A binder for this site has to cover oily side chains that lie among charged residues and exposed backbone, without leaving those polar groups buried and unpaired. The target is a pyridoxamine 5'-phosphate oxidase N-terminal domain-containing protein from Nitrososphaerota, and the design is a 67-residue minibinder.

Target sequence, possibly a single domain: MVFLNQIDDEIVHLIAKEGNVVVVATIDALGMPNISPRYVMAVLGDKIVFADAYRNKTFTNIRRWPKVTAAVVDRVNRGGFQLKGDAEEVTDPELISECTKKLKELKFDSGPVSVWALIVKEIYSIKPSESSKLPLFSVYS

Starting binder: QRIVINFGNPEAYMRQLLKSLIRQARAAGLDPKDPEIIAEIRETAEKYIDDFDLEQFEKILEELLRQ

Modelled complex:
């Protein structure tokens, strides 16, 4: 259905297979990229939810400039995906509470400093091929 | 073997998923109270939720649309 965008099952399955971990890319004030692994707390249609347990460069960068890429690599098949979009800070207490529970299950000692939702706008395959130059999905144009 | 990244609390997961789908409908200029739009939201939610509970869906959806 055209208006309800969903992150493809193949991508969700790969994230889960890789331990619910994506690498989150952000940009600092000087244009330097930063990357950091994050546990995916939930996938909610077109949103990927992740949390910061500590204030770090990812936290600072997103607050200044919300453009984010999340990547998952398929080490076995030499492929993967990039999910690009805008991150929004989550303020919903229920969602924060559920993320706090998951962080405790993952043995983090403190609750989240912040919870982010990446609203996915474009998806690219990482697999080396001519088709990887074009998005698999885009809300643009 | 559908793999879903969700919460251990099914009601919380349903509510957060429905919020996301409603947001998408409104961003597209569509009325999430329209029966055709509700049917599409339901169909999408059924894909992600094992043992989908229609009564719970309708209750949560009504709550969210009242806001």
């Amino acid at each position: 259905m055209v208006f309800l965008n969903q992150i493809d099952d193949e991508i969700v399955h790969l994230i889960a297979k890789e331990g619910n971990v994506v690498v989150v890319a952000t940009i600092d004030a000087l244009g330097m990229p930063n990357i950091s692994p994050r546990y995916v707390m939930a996938v909610l249609g077109d949103k990927i939810v992740f949390a910061d347990a500590y204030r770090n460069k990812t936290f600072t960068n997103i607050r200044r400039w919300p453009k984010v890429t999340a990547a998952v690599v398929d080490r076995v098949n030499r492929g993967g995906f990039q999910l690009k979009g805008d991150a929004e800070e989550v303020t919903d207490p229920e969602l924060i509470s559920e993320c706090t529970k998951k962080l405790k299950e993952l043995k983090f000692d403190s609750g989240p400093v912040s919870v982010w939702a990446l609203i996915v706008k474009e998806i690219y395959s990482i697999k080396p091929s001519e088709s990887s130059k074009l998005p698999l999905f885009s809300v643009y144009s | 073997q559908r793999i879903v990244i969700n919460f251990g609390n099914p009601e919380a997961y349903m509510r957060q998923l429905l919020k996301s789908l409603i947001r998408q409908a409104r961003a597209a200029g569509l009325d999430p109270k329209d029966p055709e739009i509700i049917a599409e939201i339901r169909e999408t939610a059924e894909k992600y939720i094992d043992d989908f509970d229609l009564e719970q869906f309708e209750k949560i959806l009504e709550e969210l649309l009242r806001q």

All structures and binding effects here are computed estimates, untested by experiment. Each candidate makes one substitution in the parent sequence, meaning the best design so far.

## Candidate 1: p.Ile3Tyr

Q: Briefly, what does p.Ile3Tyr do to binding?

A: Essentially nothing, as modeled. In the binder's opening loop, Ile3 rests against target His13 and forms a backbone hydrogen bond with it. Tyrosine loses both contacts and only grazes target Ala16. Gains elsewhere, including a hydrogen bond from binder Tyr48 to the target's Ile7 backbone, may compensate.

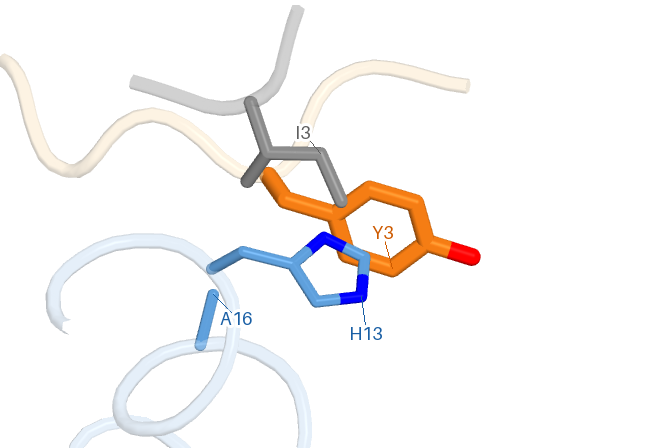
The p.Ile3Tyr site, with the old side chain gray, the new one orange, and target His13 and Ala16 blue. Here and below, any dashes link polar atoms that lie close in one sampled model; some don't hold up in repeat predictions, and the text doesn't count them.

## Candidate 2: p.Gln24Lys

Q: Would the binder bind better or worse after p.Gln24Lys?

A: Far worse, by prediction. Gln24, in the binder's first helix, fits against target Leu4, Asn5 and Asp46 and hydrogen-bonds to the Asn5 backbone. The variant cannot be placed reliably, but lysine probably fails to reproduce the amide's fit.

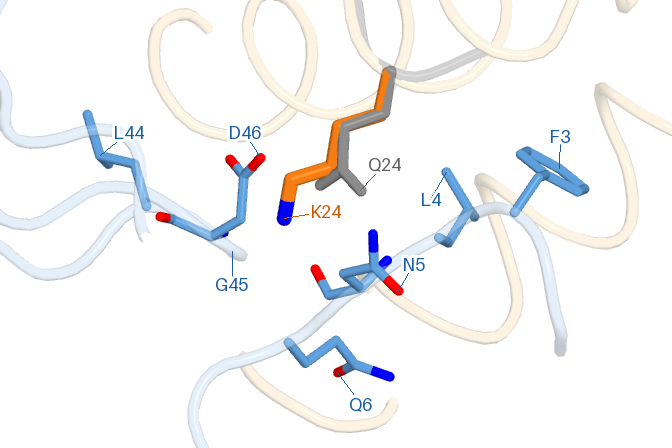
The p.Gln24Lys variant overlaid on the parent's pose, near target Leu4, Asn5 and Asp46.

## Candidate 3: p.Leu17Met

Q: Up, down or flat: where does p.Leu17Met take binding?

A: Flat, in the model. Both side chains reach from the first helix to target Leu44, so one flexible hydrophobic residue apparently stands in for another.

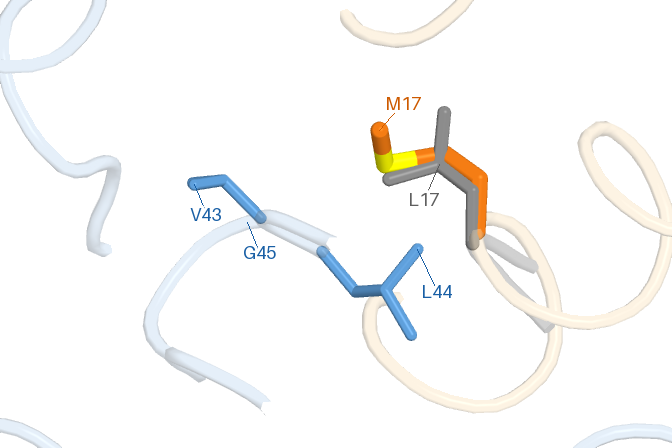
The p.Leu17Met site beside target Val43, Leu44 and Gly45.

## Candidate 4: p.Ala12Ser

Q: Does p.Ala12Ser outperform the parent sequence?

A: No, predicted binding is on par. Binder Ala12, early in the first helix, touches target Glu94 and Glu98. Serine adds hydrogen bonds to both, but these may merely replace bonds to water.

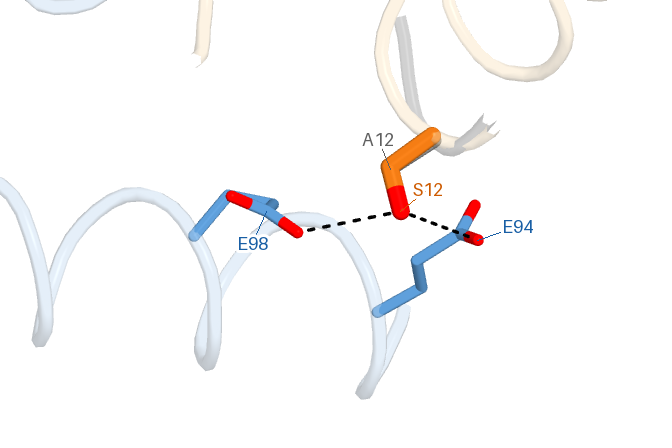
The p.Ala12Ser site with target Glu94 and Glu98.

## Candidate 5: p.Lys47His

Q: True or false: p.Lys47His costs the binder some binding.

A: False; binding is expected to hold. Lys47, on the binder's second helix, only brushes target Gln6. Histidine contacts and hydrogen-bonds to target Asp9, another added polar interaction with no evident payoff.

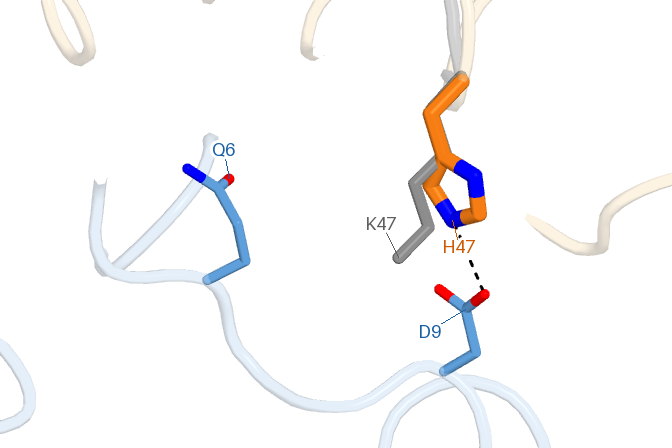
The p.Lys47His site with target Gln6 and Asp9.

## Candidate 6: p.Phe7Tyr

Q: In short, how does p.Phe7Tyr affect binding?

A: It impairs predicted binding. Binder loop residue Phe7 nestles among target Ala42, Leu95, Glu98 and Lys102. The added hydroxyl may be hard to accommodate there, although the variant's pose is too uncertain to tell.

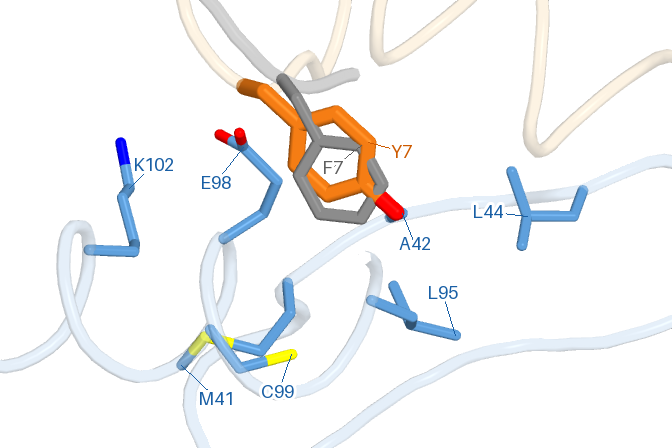
The p.Phe7Tyr site among target Ala42, Leu95, Glu98 and Lys102.

## Candidate 7: p.Leu17Val

Q: Is binding stronger or weaker with p.Leu17Val?

A: Weaker, the model suggests, and no dependable pose emerges. Leucine and methionine both reach target Leu44 from this position. Valine is shorter and branches near the backbone, so it may fall short or unsettle the helix.

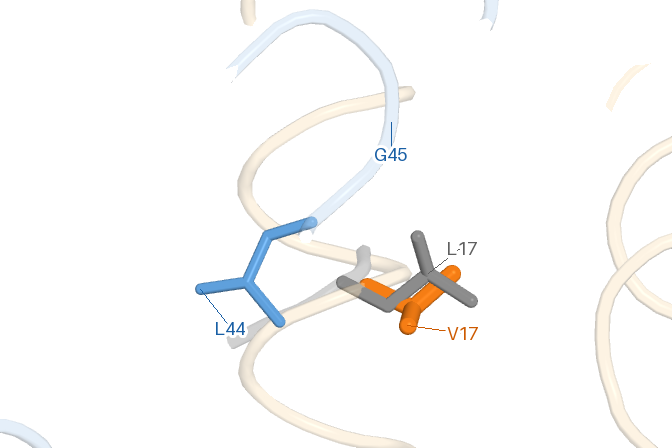
The p.Leu17Val site beside target Leu44 and Gly45.

## Candidate 8: p.Glu40Trp

Q: Does p.Glu40Trp send binding up, down or neither?

A: Down, by prediction. Glu40, on the binder's second helix, lies against target Phe3 and Leu4. Those oily neighbors might suit tryptophan, but its bulk may not fit; the variant's placement is unresolved.

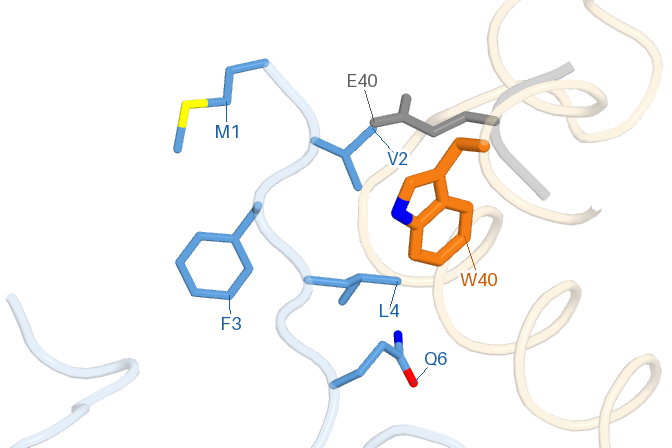
The p.Glu40Trp site near target Val2, Phe3 and Leu4.

## Candidate 9: p.Ser20Trp

Q: Is it correct that p.Ser20Trp beats the parent sequence?

A: No, its computed binding is far weaker. From the first helix, binder Ser20 sits against target Leu44, hydrogen-bonding to that residue's backbone and to target Asp46. Tryptophan yields no trustworthy pose, and probably sacrifices those bonds while crowding the helix away.

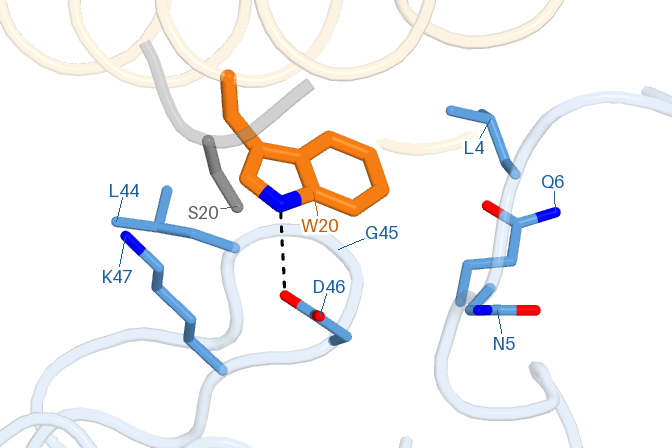
The p.Ser20Trp site with target Leu44, Gly45, Asp46 and Lys47.

## Candidate 10: p.Phe7His

Q: True or false: p.Phe7His gives up some binding.

A: True, predicted binding drops, and the pose is uncertain. Like tyrosine, histidine offers a more polar ring to the patch around target Ala42 and Leu95. Both results suggest that this loop position prefers a nonpolar one.

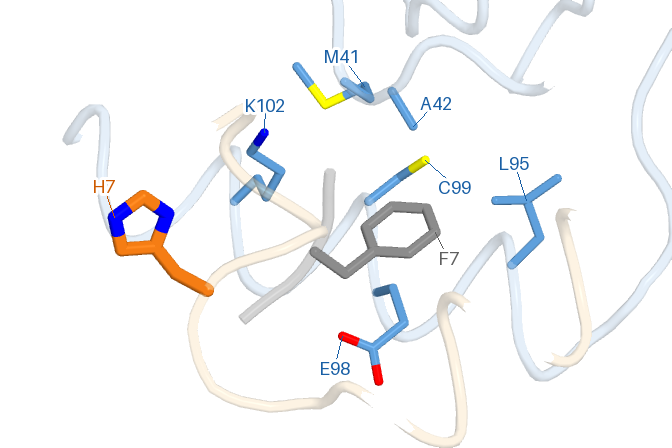
The p.Phe7His variant overlaid on the parent's pose, near target Ala42, Leu95, Glu98 and Lys102.

## Candidate 11: p.Leu21Asp

Q: Briefly, what does p.Leu21Asp mean for binding?

A: Little predicted change. Aspartate keeps leucine's contact from the first helix to target Leu4. Among other shifts, binder Lys19 gains a salt bridge to target Glu94, while binder Arg2 loses one to target Asp9. The contacts do not really explain why a charge is tolerated here.

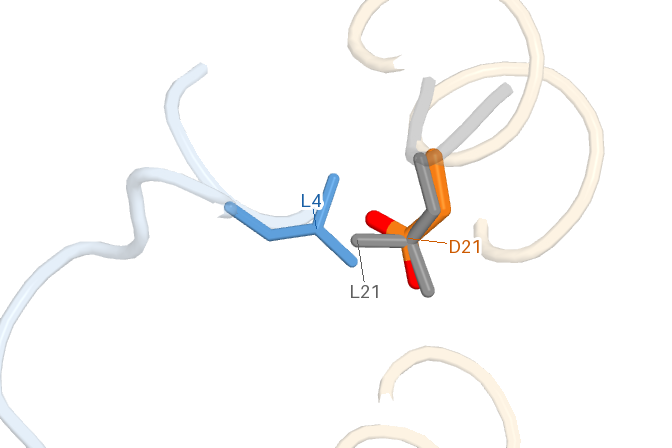
The p.Leu21Asp site beside target Leu4.

## Candidate 12: p.Ala25Glu

Q: Would the binder hold the target more or less tightly after p.Ala25Glu?

A: Much less tightly, as computed. The methyl group of binder Ala25, in the first helix, meets target Phe3. The variant has no reliable pose, but glutamate plausibly brings too much size and charge against that ring.

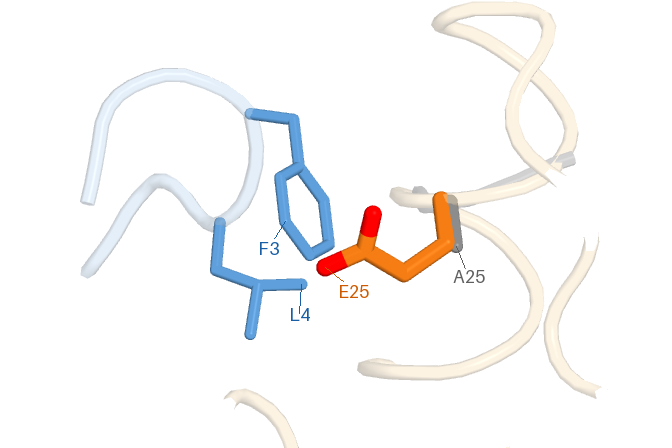
The p.Ala25Glu variant overlaid on the parent's pose, near target Phe3 and Leu4.

## Candidate 13: p.Thr44Ile

Q: Up, down or flat for binding with p.Thr44Ile?

A: Sharply up, in the prediction. Thr44, on the binder's second helix, touches target Gln6; isoleucine keeps that contact and also reaches target Leu4. Binder Glu40 gains hydrogen bonds to the backbone of target Phe3 and Leu4, and binder Glu36 meets that same Phe3, although binder Arg2 loses its salt bridge. Replacing a hydroxyl with hydrocarbon seems to seat the target's N-terminal loop more snugly. This becomes the parent sequence.

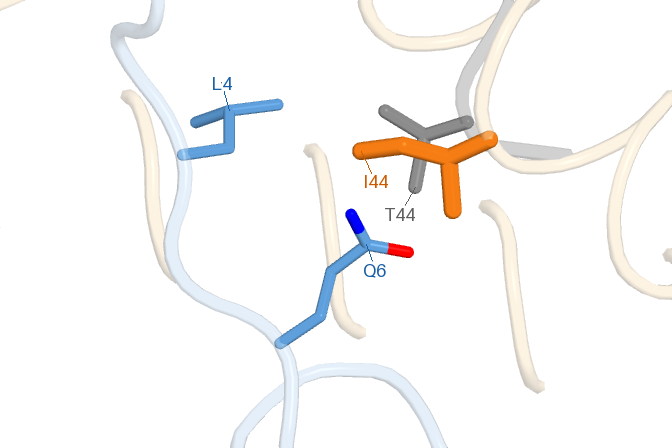
The p.Thr44Ile site with target Leu4 and Gln6.

## Candidate 14: p.Gln16Phe

Q: Does adding p.Gln16Phe outperform the new parent sequence?

A: Yes, predicted binding improves. Binder Gln16, in the first helix, touches target Leu44 and Leu95 and hydrogen-bonds to target Asp92 and Glu94. Phenylalanine surrenders those bonds, keeps both leucines and adds target Lys47 and Val90. Covering this largely hydrophobic patch is apparently the better bargain, though contacts in the binder's opening loop also rearrange. The substitution is carried forward.

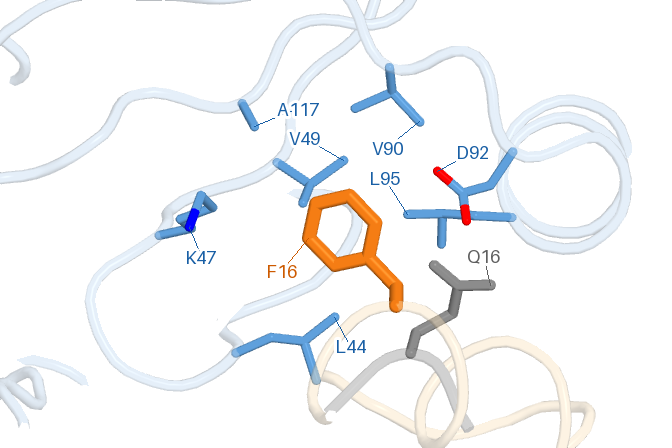
The p.Gln16Phe site among target Leu44, Lys47, Val90 and Leu95.

## Candidate 15: p.Tyr13Phe

Q: True or false: p.Tyr13Phe weakens binding.

A: True, and the predicted loss is large. In the current parent sequence, first-helix Tyr13 lies against target Ala42, Leu44, Leu95 and Glu98 and hydrogen-bonds to target Lys102. Phenylalanine loses that bond and the Leu44 contact, while binder Ile5 slips off target Val40, Ala42 and Lys102. The hydroxyl may help organize this whole corner of the interface.

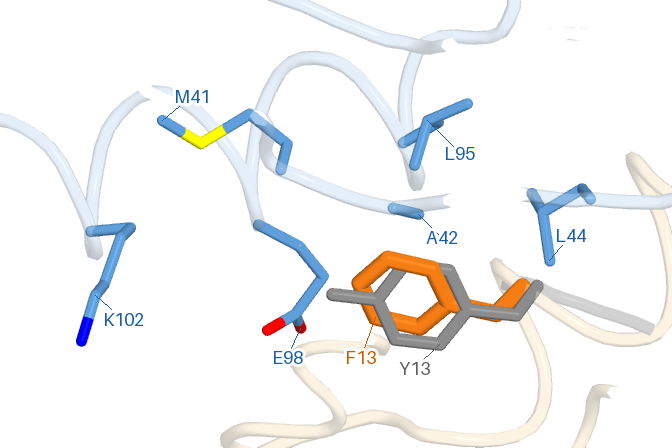
The p.Tyr13Phe site among target Ala42, Leu44, Leu95, Glu98 and Lys102.

## Candidate 16: p.Arg23Glu

Q: In brief, what happens to binding with p.Arg23Glu?

A: It is predicted to suffer. Binder Arg23, on the first helix, forms a salt bridge with target Glu88 despite the nearby positive charge of target Lys47. Glutamate loses the bridge and scarcely reaches that lysine, so the reversal seems to cost more than it relieves.

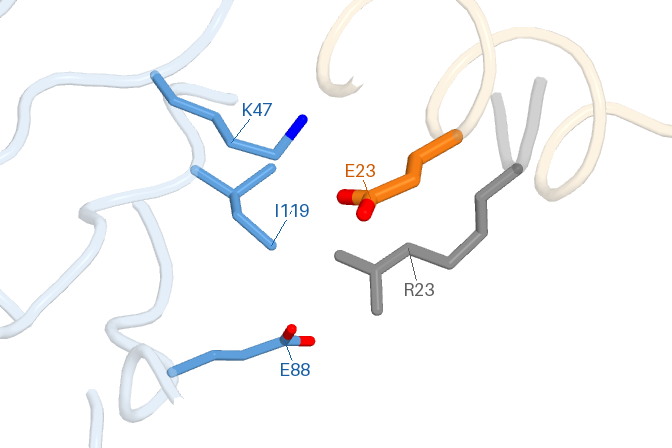
The p.Arg23Glu site with target Lys47, Glu88 and Ile119.

## What the predictions favor

The best design combines p.Thr44Ile and p.Gln16Phe. Its interface is modeled with confidence, and it is predicted to bind far better than the starting binder.

Final sequence: QRIVINFGNPEAYMRFLLKSLIRQARAAGLDPKDPEIIAEIREIAEKYIDDFDLEQFEKILEELLRQ

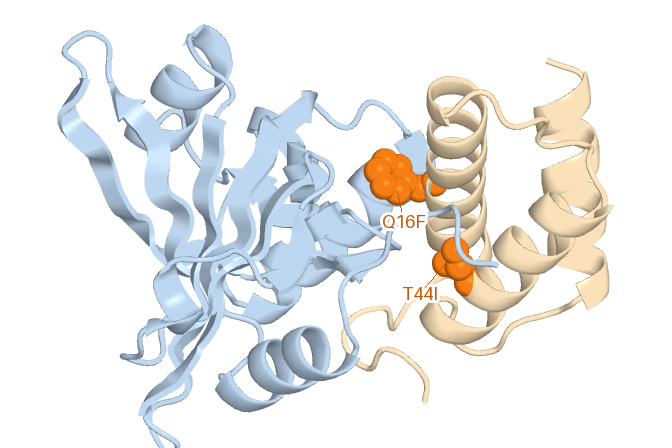
The final complex, with the target pale blue, the binder pale orange, and the p.Gln16Phe and p.Thr44Ile side chains as orange spheres.

The predictions favor hydrophobic cover in two places: binder Ile44 against target Leu4, and binder Phe16 over target Leu44, Val90 and Leu95. Nearby, binder position 17 does better with leucine or methionine than valine, and position 7, tested in the starting design, prefers phenylalanine to more polar rings.

They also favor keeping particular polar groups on the binder: the Tyr13 hydroxyl for target Lys102, the Gln24 amide for the target's Asn5 backbone, Glu40 for the backbone of target Phe3 and Leu4, and positive Arg23 for target Glu88. Extra hydrogen bonds from binder positions 12 and 47 bring no clear predicted gain. Where the first helix approaches the target closely, the models favor keeping Ser20 and Ala25 small, avoiding a bulky ring at the former and a long, charged side chain at the latter.